Interviewer: The target is the copper chaperone PCu(A)C from Phaeovulum sp., and the binder is a nanobody, with residues numbered sequentially along each chain.

Target sequence: MKPLKYLVAVGAMSFALPAFAQDLVISDAYLLPLAGVDNAAGLYMVIKNNGKALDVLTGASSDIAGSAALMATISNNKGVPQLVPQPQGKQVMAAGGFNLAPGGYQVALLDLKSPLKPGDKVMVTLTFATAGDITVEAVAR

Starting nanobody, the first parent: QVQLVESGGGLVQAGGSLRLSCAASGSISGMNLVGWYRQAPGKQRELVAAILGGFVFYYADSVKGRFTLSRDNAKNTVYLQMNSLKPEDTAVYYCNVLYGIYYWGQGTQVTVSS

Predicted structure:
Amino acid sequence: MKPLKYLVAVGAMSFALPAFAQDLVISDAYLLPLAGVDNAAGLYMVIKNNGKALDVLTGASSDIAGSAALMATISNNKGVPQLVPQPQGKQVMAAGGFNLAPGGYQVALLDLKSPLKPGDKVMVTLTFATAGDITVEAVAR
Amino acid sequence: QVQLVESGGGLVQAGGSLRLSCAASGSISGMNLVGWYRQAPGKQRELVAAILGGFVFYYADSVKGRFTLSRDNAKNTVYLQMNSLKPEDTAVYYCNVLYGIYYWGQGTQVTVSS
């Protein structure tokens, strides 16, 4: 009887399809003004990939914005930081993570439909190549 | 759906000029983020210039002072004026537009002979 219980538990280890849906965890999502871009906000967060496969953040959306773009902060040859669109997306390595943080990568929410105030709560959807869409709440700061 | 049509590419001698156009078809409200990219043989695609609304916010270091990105709102078209062309500017030039998702044109070949 007890050996059969362990075999049933081993059978649960072949649970590949739900693992794709459970692998990406997004936390600590927040919004800041996006410097140098009118009517826009920078979206920042912690992304953790608990899965065995690489995924790619390919896009984002929010009802409060006309569009959203992944941007990297890259210094030019004079050392001046510039926002550079990343239409190819950003890889999030298996058993790892990636943070969207000021001075690094961000999602720019563009053409905001109304001004954001500190404390405003905004639903944002991130699109991953494998995991699909994940919707989280971000707080304006 | 948005469709993008690039035009204005071709063969030109070094020191010459070309004007690339990117016209958006379909119904999009306003001009969103528009980027010009290029890809030379054996190289990765690189961002050349980008405009948001009426504001140009990026030029690659290799093209500053030679290329000018502009927009004609009446024609829903973005232009890349390329002056003082060099052989190293030889590439396929792509525009893209962010409208919900990224839309890409088919590309237009620019060849600069010495």

Structures and outcomes alike are computed, not measured: each effect is judged by comparing how a structure prediction model rates the interfaces. Take the first variant, leucine 33 to isoleucine, in CDR1. Does this edit improve predicted binding to the target?

Designer: No, it is predicted to make binding worse, so the parent stays. In the parent, Leu33 rests against the target's Pro85. Ile33 still reaches Pro85 and adds the target's Met71 and Leu110. One greasy side chain replaces another of the same size, and the contacts don't explain the drop.

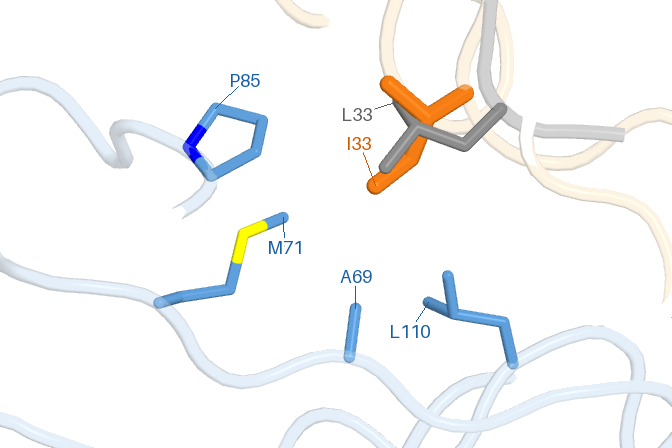
Leucine 33 to isoleucine, near target residues Met71, Pro85 and Leu110 (old side chain gray, new one orange, target residues blue). Each close-up shows one of several predicted models, with close polar atoms joined by dashes; the description keeps to bonds found in a majority of the models.

Interviewer: Consider a variant with two edits: phenylalanine 57 to isoleucine in CDR2 and leucine 98 to tyrosine in CDR3. Does it raise, lower or preserve predicted binding?

Designer: It lowers it, and the parent is kept. Phe57 sits against the target's Pro85; Ile57 moves to Met71 and Leu83. Leu98 packs on the target's Ser67 and Ala69, while Tyr98 contacts Ala68 and Ala69 and its side chain hydrogen-bonds to the backbone of Ala68. Elsewhere, the binder's Tyr37 loses Pro87. Perhaps the new hydrogen bond doesn't repay the lost hydrophobic contacts, but the two edits can't be separated.

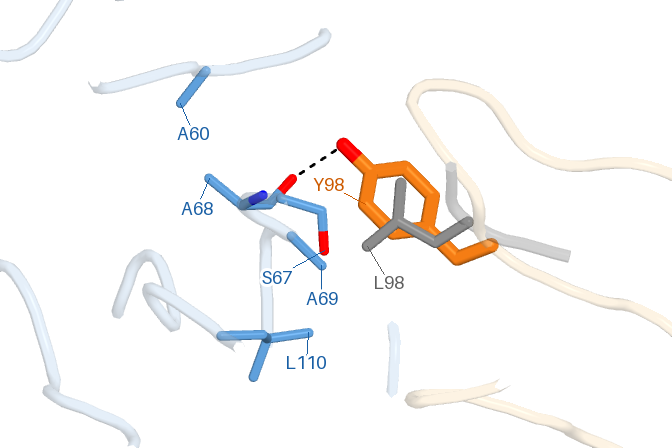
Leucine 98 to tyrosine, near target residues Ser67, Ala68 and Ala69.

Interviewer: Next, tyrosine 102 to tryptophan, in CDR3. Does this edit improve predicted binding, or is it a liability?

Designer: It improves predicted binding, and this variant becomes the parent. Tyr102 packs on the target's Pro87. Trp102 keeps that contact and adds Pro85. The likely reason is size: tryptophan offers a larger aromatic surface to lay against the prolines.

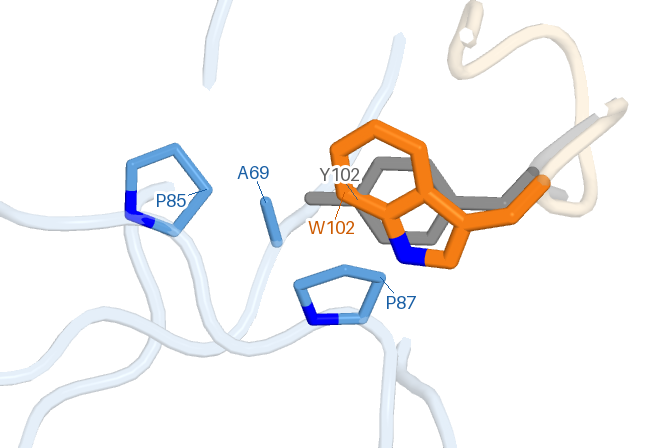
Tyrosine 102 to tryptophan, near target residues Pro85 and Pro87.

Interviewer: Now leucine 33 to arginine in CDR1, together with leucine 98 to isoleucine in CDR3. What does this pair do to the predicted strength of the complex?

Designer: It weakens it severely, and the parent stands. Leu33 was on the target's Pro85 and Leu110, and Leu98 on Ser67 and Ala69. With both edits, the model can't place either new side chain reliably, so there are no new contacts to interpret. A charged arginine in a greasy spot is a plausible culprit, but the pair doesn't isolate it.

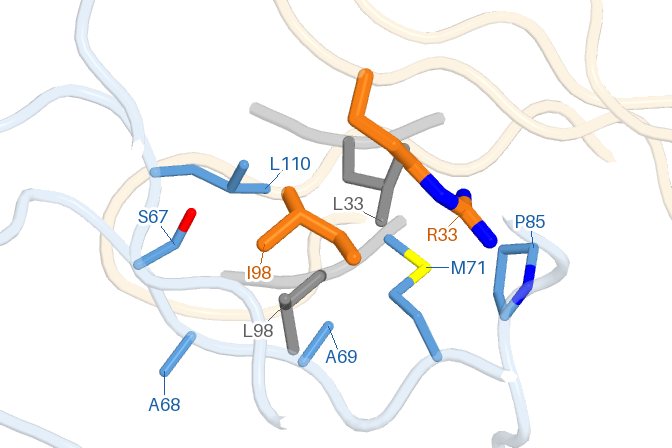
Leucine 33 to arginine and leucine 98 to isoleucine, near target residues Ser67, Ala69, Pro85 and Leu110.

Interviewer: Then two edits in CDR2: glycine 53 to leucine and phenylalanine 55 to glutamine. Does this variant strengthen the predicted binding of the binder to the target?

Designer: Yes, predicted binding gets stronger, and this is the new parent. Gly53 had no lasting contact; Leu53 packs on the target's Leu110 and Asp111. Position 55 has no steady contact before or after. Nearby, the binder's Asn32 gains a hydrogen bond to Ser67 and touches Leu110, and Leu52 reaches Val37. The added hydrophobic surface at 53 probably helps, though the edits came together.

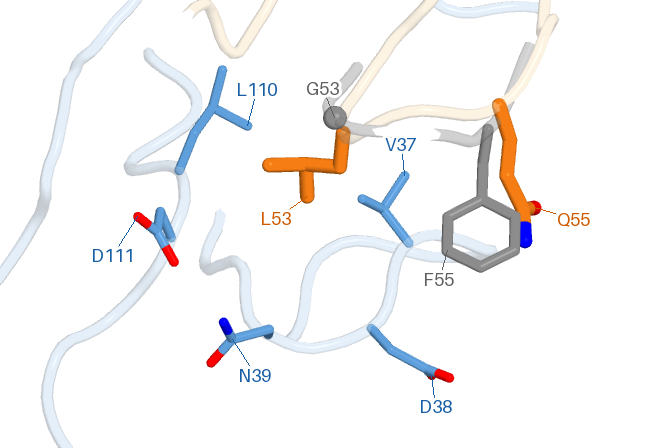
Glycine 53 to leucine and phenylalanine 55 to glutamine, near target residues Val37, Leu110 and Asp111.

Interviewer: What about leucine 33 to alanine in CDR1 with leucine 52 to tryptophan in CDR2? Does the pair improve predicted binding?

Designer: No, it makes predicted binding much worse, and the parent is unchanged. Ala33 keeps only a trace of Leu33's contact with the target's Pro85. Trp52 leaves Val37 and Leu110 for Met71 and Pro85. The whole binder shifts, and Phe57 loses both Leu83 and Pro85. One side chain is probably too small and the other too large for this packing, but the edits share the blame.

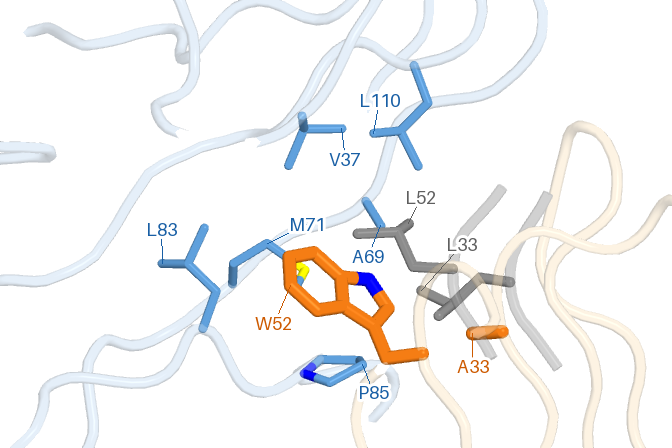
Leucine 33 to alanine and leucine 52 to tryptophan, near target residues Val37, Met71, Pro85 and Leu110.

Interviewer: Consider leucine 98 to alanine, in CDR3, on its own. Does it raise, lower or preserve predicted binding?

Designer: It lowers it sharply, so the parent holds. Leu98 packs on the target's Ser67 and Ala69; Ala98 only grazes Ser67, Ala68 and Ala69. The binder's Trp102 picks up Ala69 and Gln86, but Tyr58 loses Gln82. This being a single edit, the loss most likely reflects the missing hydrophobic bulk.

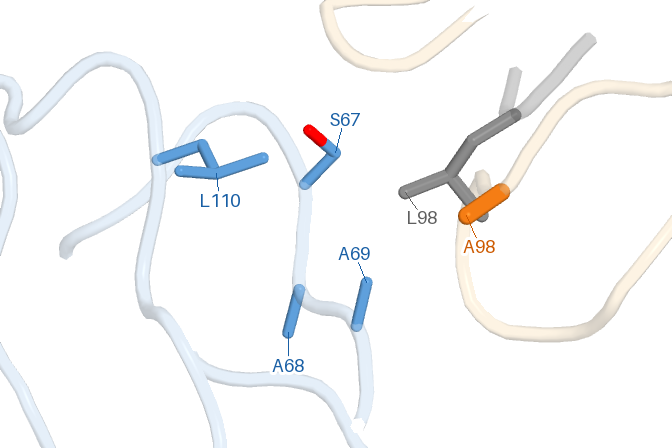
Leucine 98 to alanine, near target residues Ser67, Ala68 and Ala69.

Interviewer: Back in CDR1, leucine 33 to tyrosine. Does this edit improve predicted binding, or is it a liability?

Designer: It's a serious liability in the predictions, and the parent remains. Leu33 sits on the target's Pro85, whereas Tyr33 has no reliable modelled placement. Tyrosine is bigger and more polar than leucine, and either trait could be the problem.

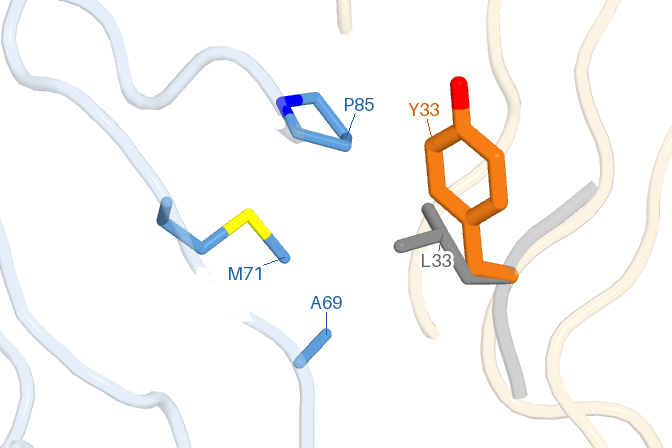
Leucine 33 to tyrosine, near target residues Ala69, Met71 and Pro85.

Interviewer: And phenylalanine 57 to proline, in CDR2. What does it do to the predicted strength of the complex?

Designer: It weakens it, and the parent is retained. Phe57 packs on the target's Leu83 and Pro85; Pro57 makes only slight contact with Gln82. The pose moves too: Asn32 loses its hydrogen bond to Ser67, and Leu53 loses Asp111. Proline is smaller and lacks the aromatic ring, which probably leaves the greasy patch poorly covered.

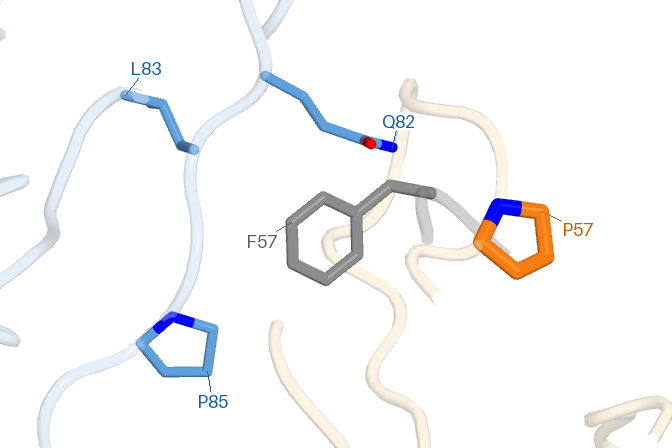
Phenylalanine 57 to proline, near target residues Gln82, Leu83 and Pro85.

Interviewer: Leucine 33 to phenylalanine, again in CDR1. Does this edit strengthen the predicted binding of the binder to the target?

Designer: No, predicted binding gets far weaker, and the parent is kept. As with tyrosine, the model finds no dependable position for the side chain that replaces Leu33 on the target's Pro85. Phenylalanine is fully hydrophobic, so polarity can't be the reason here; its bulk is the likelier one.

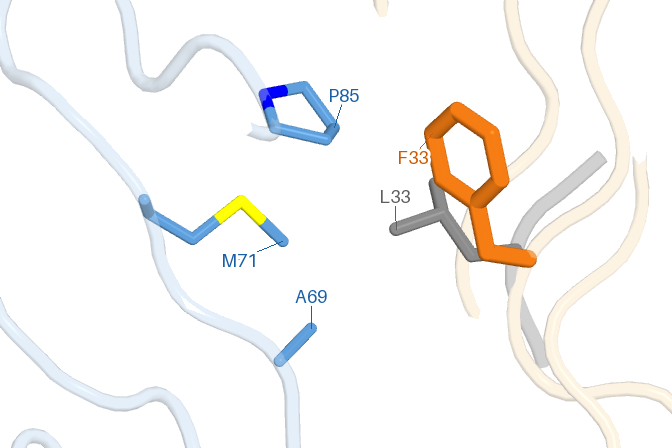
Leucine 33 to phenylalanine, near target residues Ala69, Met71 and Pro85.

Interviewer: Now leucine 33 to isoleucine returns, paired with glycine 100 to lysine in CDR3. Does this variant improve predicted binding?

Designer: Yes, and it becomes the parent. Ile33 holds the target's Pro85 and adds Leu110. Gly100 had no steady contact, and Lys100 lightly touches Gly66 and Ser67. The isoleucine edit alone was predicted to hurt the starting design, but the parent has changed since then, so neither edit can claim the credit. Such faint lysine contacts don't explain the gain.

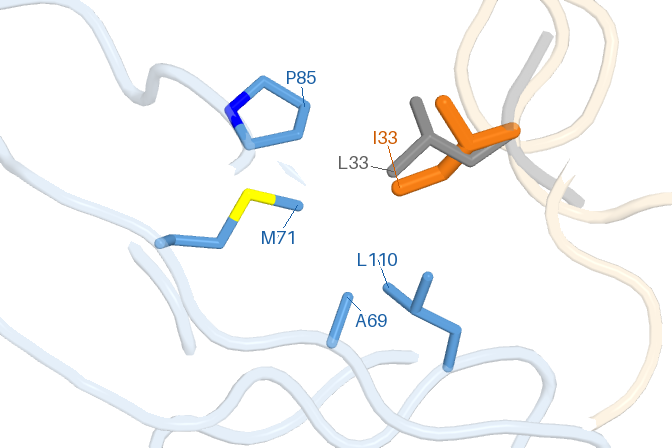
Leucine 33 to isoleucine, near target residues Met71, Pro85 and Leu110.

Interviewer: Consider asparagine 32 to aspartate in CDR1 with leucine 98 to lysine in CDR3. Does the pair raise, lower or preserve predicted binding?

Designer: It lowers it drastically, and the parent stays. Asp32 keeps the hydrogen bond to the target's Ser67 but gives up Leu110. Lys98 trades Leu98's packing on Ser67 and Ala69 for hydrogen bonds to Ser67 and the backbone of Ala68. Exchanging hydrophobic packing for a charge is the probable cost, although the two edits aren't separated.

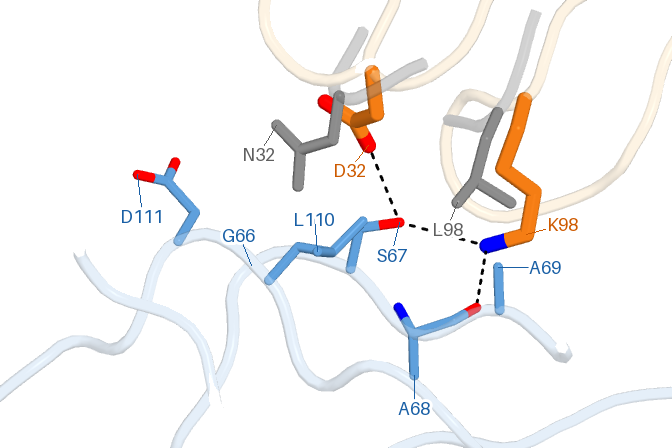
Asparagine 32 to aspartate and leucine 98 to lysine, near target residues Ser67, Ala68, Ala69 and Leu110.

Interviewer: Next, glycine 30 to serine in CDR1 and leucine 53 to glutamine in CDR2. Does this variant improve predicted binding, or is it a liability?

Designer: Neither; it's predicted to be about neutral, so the parent isn't replaced. Position 30 has no steady contact either way. Leu53 packs on the target's Leu110 and Asp111. Gln53 touches Val37 and Leu110, and its side chain hydrogen-bonds to the backbones of Asp38 and Asp111. Those polar contacts may offset the lost hydrophobic surface.

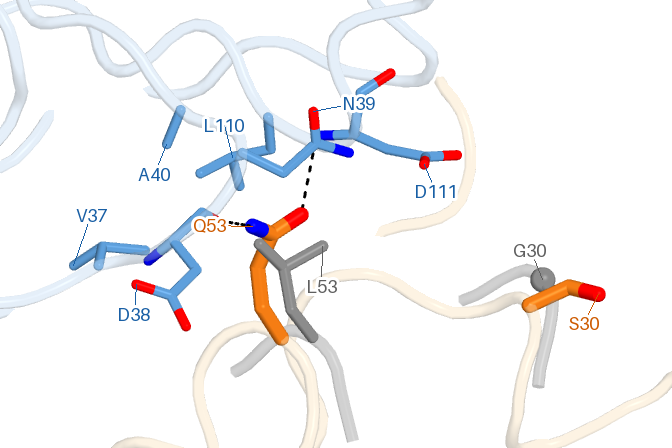
Glycine 30 to serine and leucine 53 to glutamine, near target residues Val37, Asp38, Leu110 and Asp111.

Interviewer: Two edits in CDR1: asparagine 32 to glutamine and isoleucine 33 to leucine. What do they do to the predicted strength of the complex?

Designer: Nothing notable, and the parent is kept. Asn32 hydrogen-bonds to the target's Ser67 and packs on Leu110. Gln32 keeps both and adds a hydrogen bond to Asp111. Leu33 holds Pro85 but lets go of Leu110. The gains and losses may simply balance.

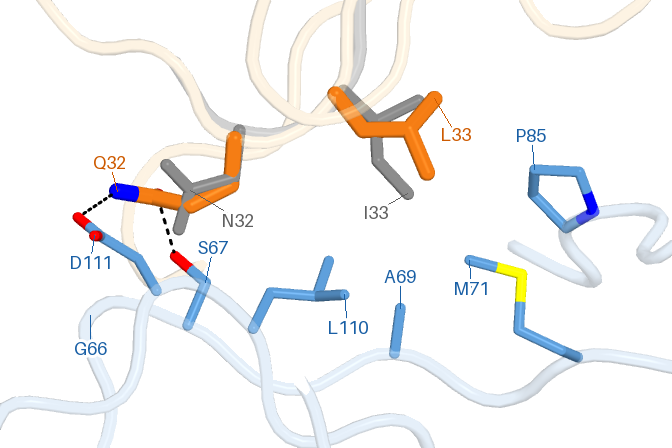
Asparagine 32 to glutamine and isoleucine 33 to leucine, near target residues Ser67, Pro85, Leu110 and Asp111.

Interviewer: And lysine 100 to glutamate with tryptophan 102 to asparagine, both in CDR3. Does this pair strengthen the predicted binding of the binder to the target?

Designer: No, predicted binding gets far weaker, and the parent stands. Lys100 only brushed the target's Gly66 and Ser67, but Trp102 packed on Pro85 and Pro87. Neither replacement is placed with confidence. Losing the large aromatic is the likelier cause, though the charge reversal came with it.

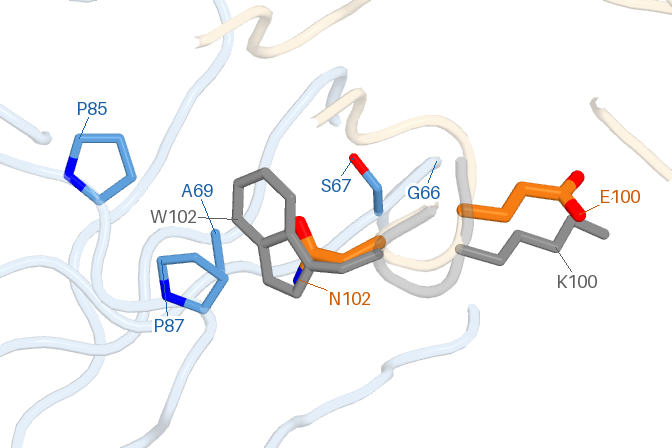
Lysine 100 to glutamate and tryptophan 102 to asparagine, near target residues Gly66, Ser67, Pro85 and Pro87.

Interviewer: Which design is the overall best?

Designer: The parent that has stood since isoleucine 33 and lysine 100 came in together. It also carries leucine 53, glutamine 55 and tryptophan 102, and its predicted binding is far better than the starting design's.

Final sequence: QVQLVESGGGLVQAGGSLRLSCAASGSISGMNIVGWYRQAPGKQRELVAAILLGQVFYYADSVKGRFTLSRDNAKNTVYLQMNSLKPEDTAVYYCNVLYKIWYWGQGTQVTVSS

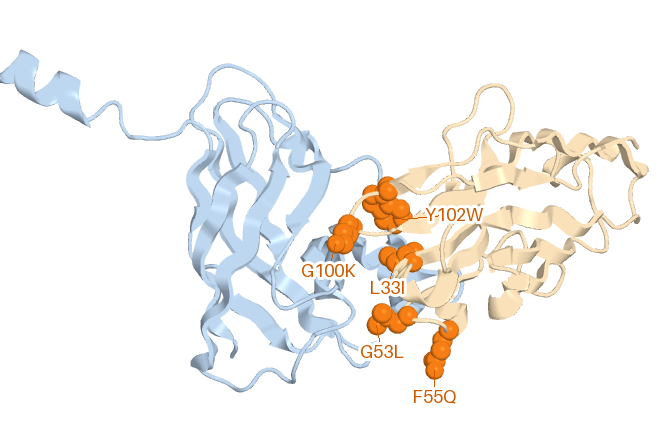
The whole final complex, target pale blue and binder pale orange, with the side chains that differ from the start as orange spheres.

Interviewer: So what does this target want from a binder?

Designer: The predictions favor hydrophobic side chains of the right size over a patch formed by the target's Ala69, Pro85, Pro87 and Leu110. Position 98 wants leucine: alanine alone costs a great deal, and tyrosine, isoleucine and lysine each appear in weaker pairs. Position 33 wants leucine or isoleucine, with no clear choice between them; phenylalanine and tyrosine are best avoided, and arginine and alanine look poor, though only in pairs. Position 102 favors tryptophan over tyrosine, and asparagine looks risky. Position 57 favors phenylalanine over proline and probably over isoleucine.

At the edge there is more freedom. Position 53 seems to accept leucine or glutamine, and position 32 asparagine or glutamine, each able to hydrogen-bond; aspartate at 32 is doubtful. Lysine 100 fits the best design, but its own share is unknown. Tyr37, Tyr58, Asp61 and Trp104 also contact the target, and keeping them is the cautious choice, since no variant tests them.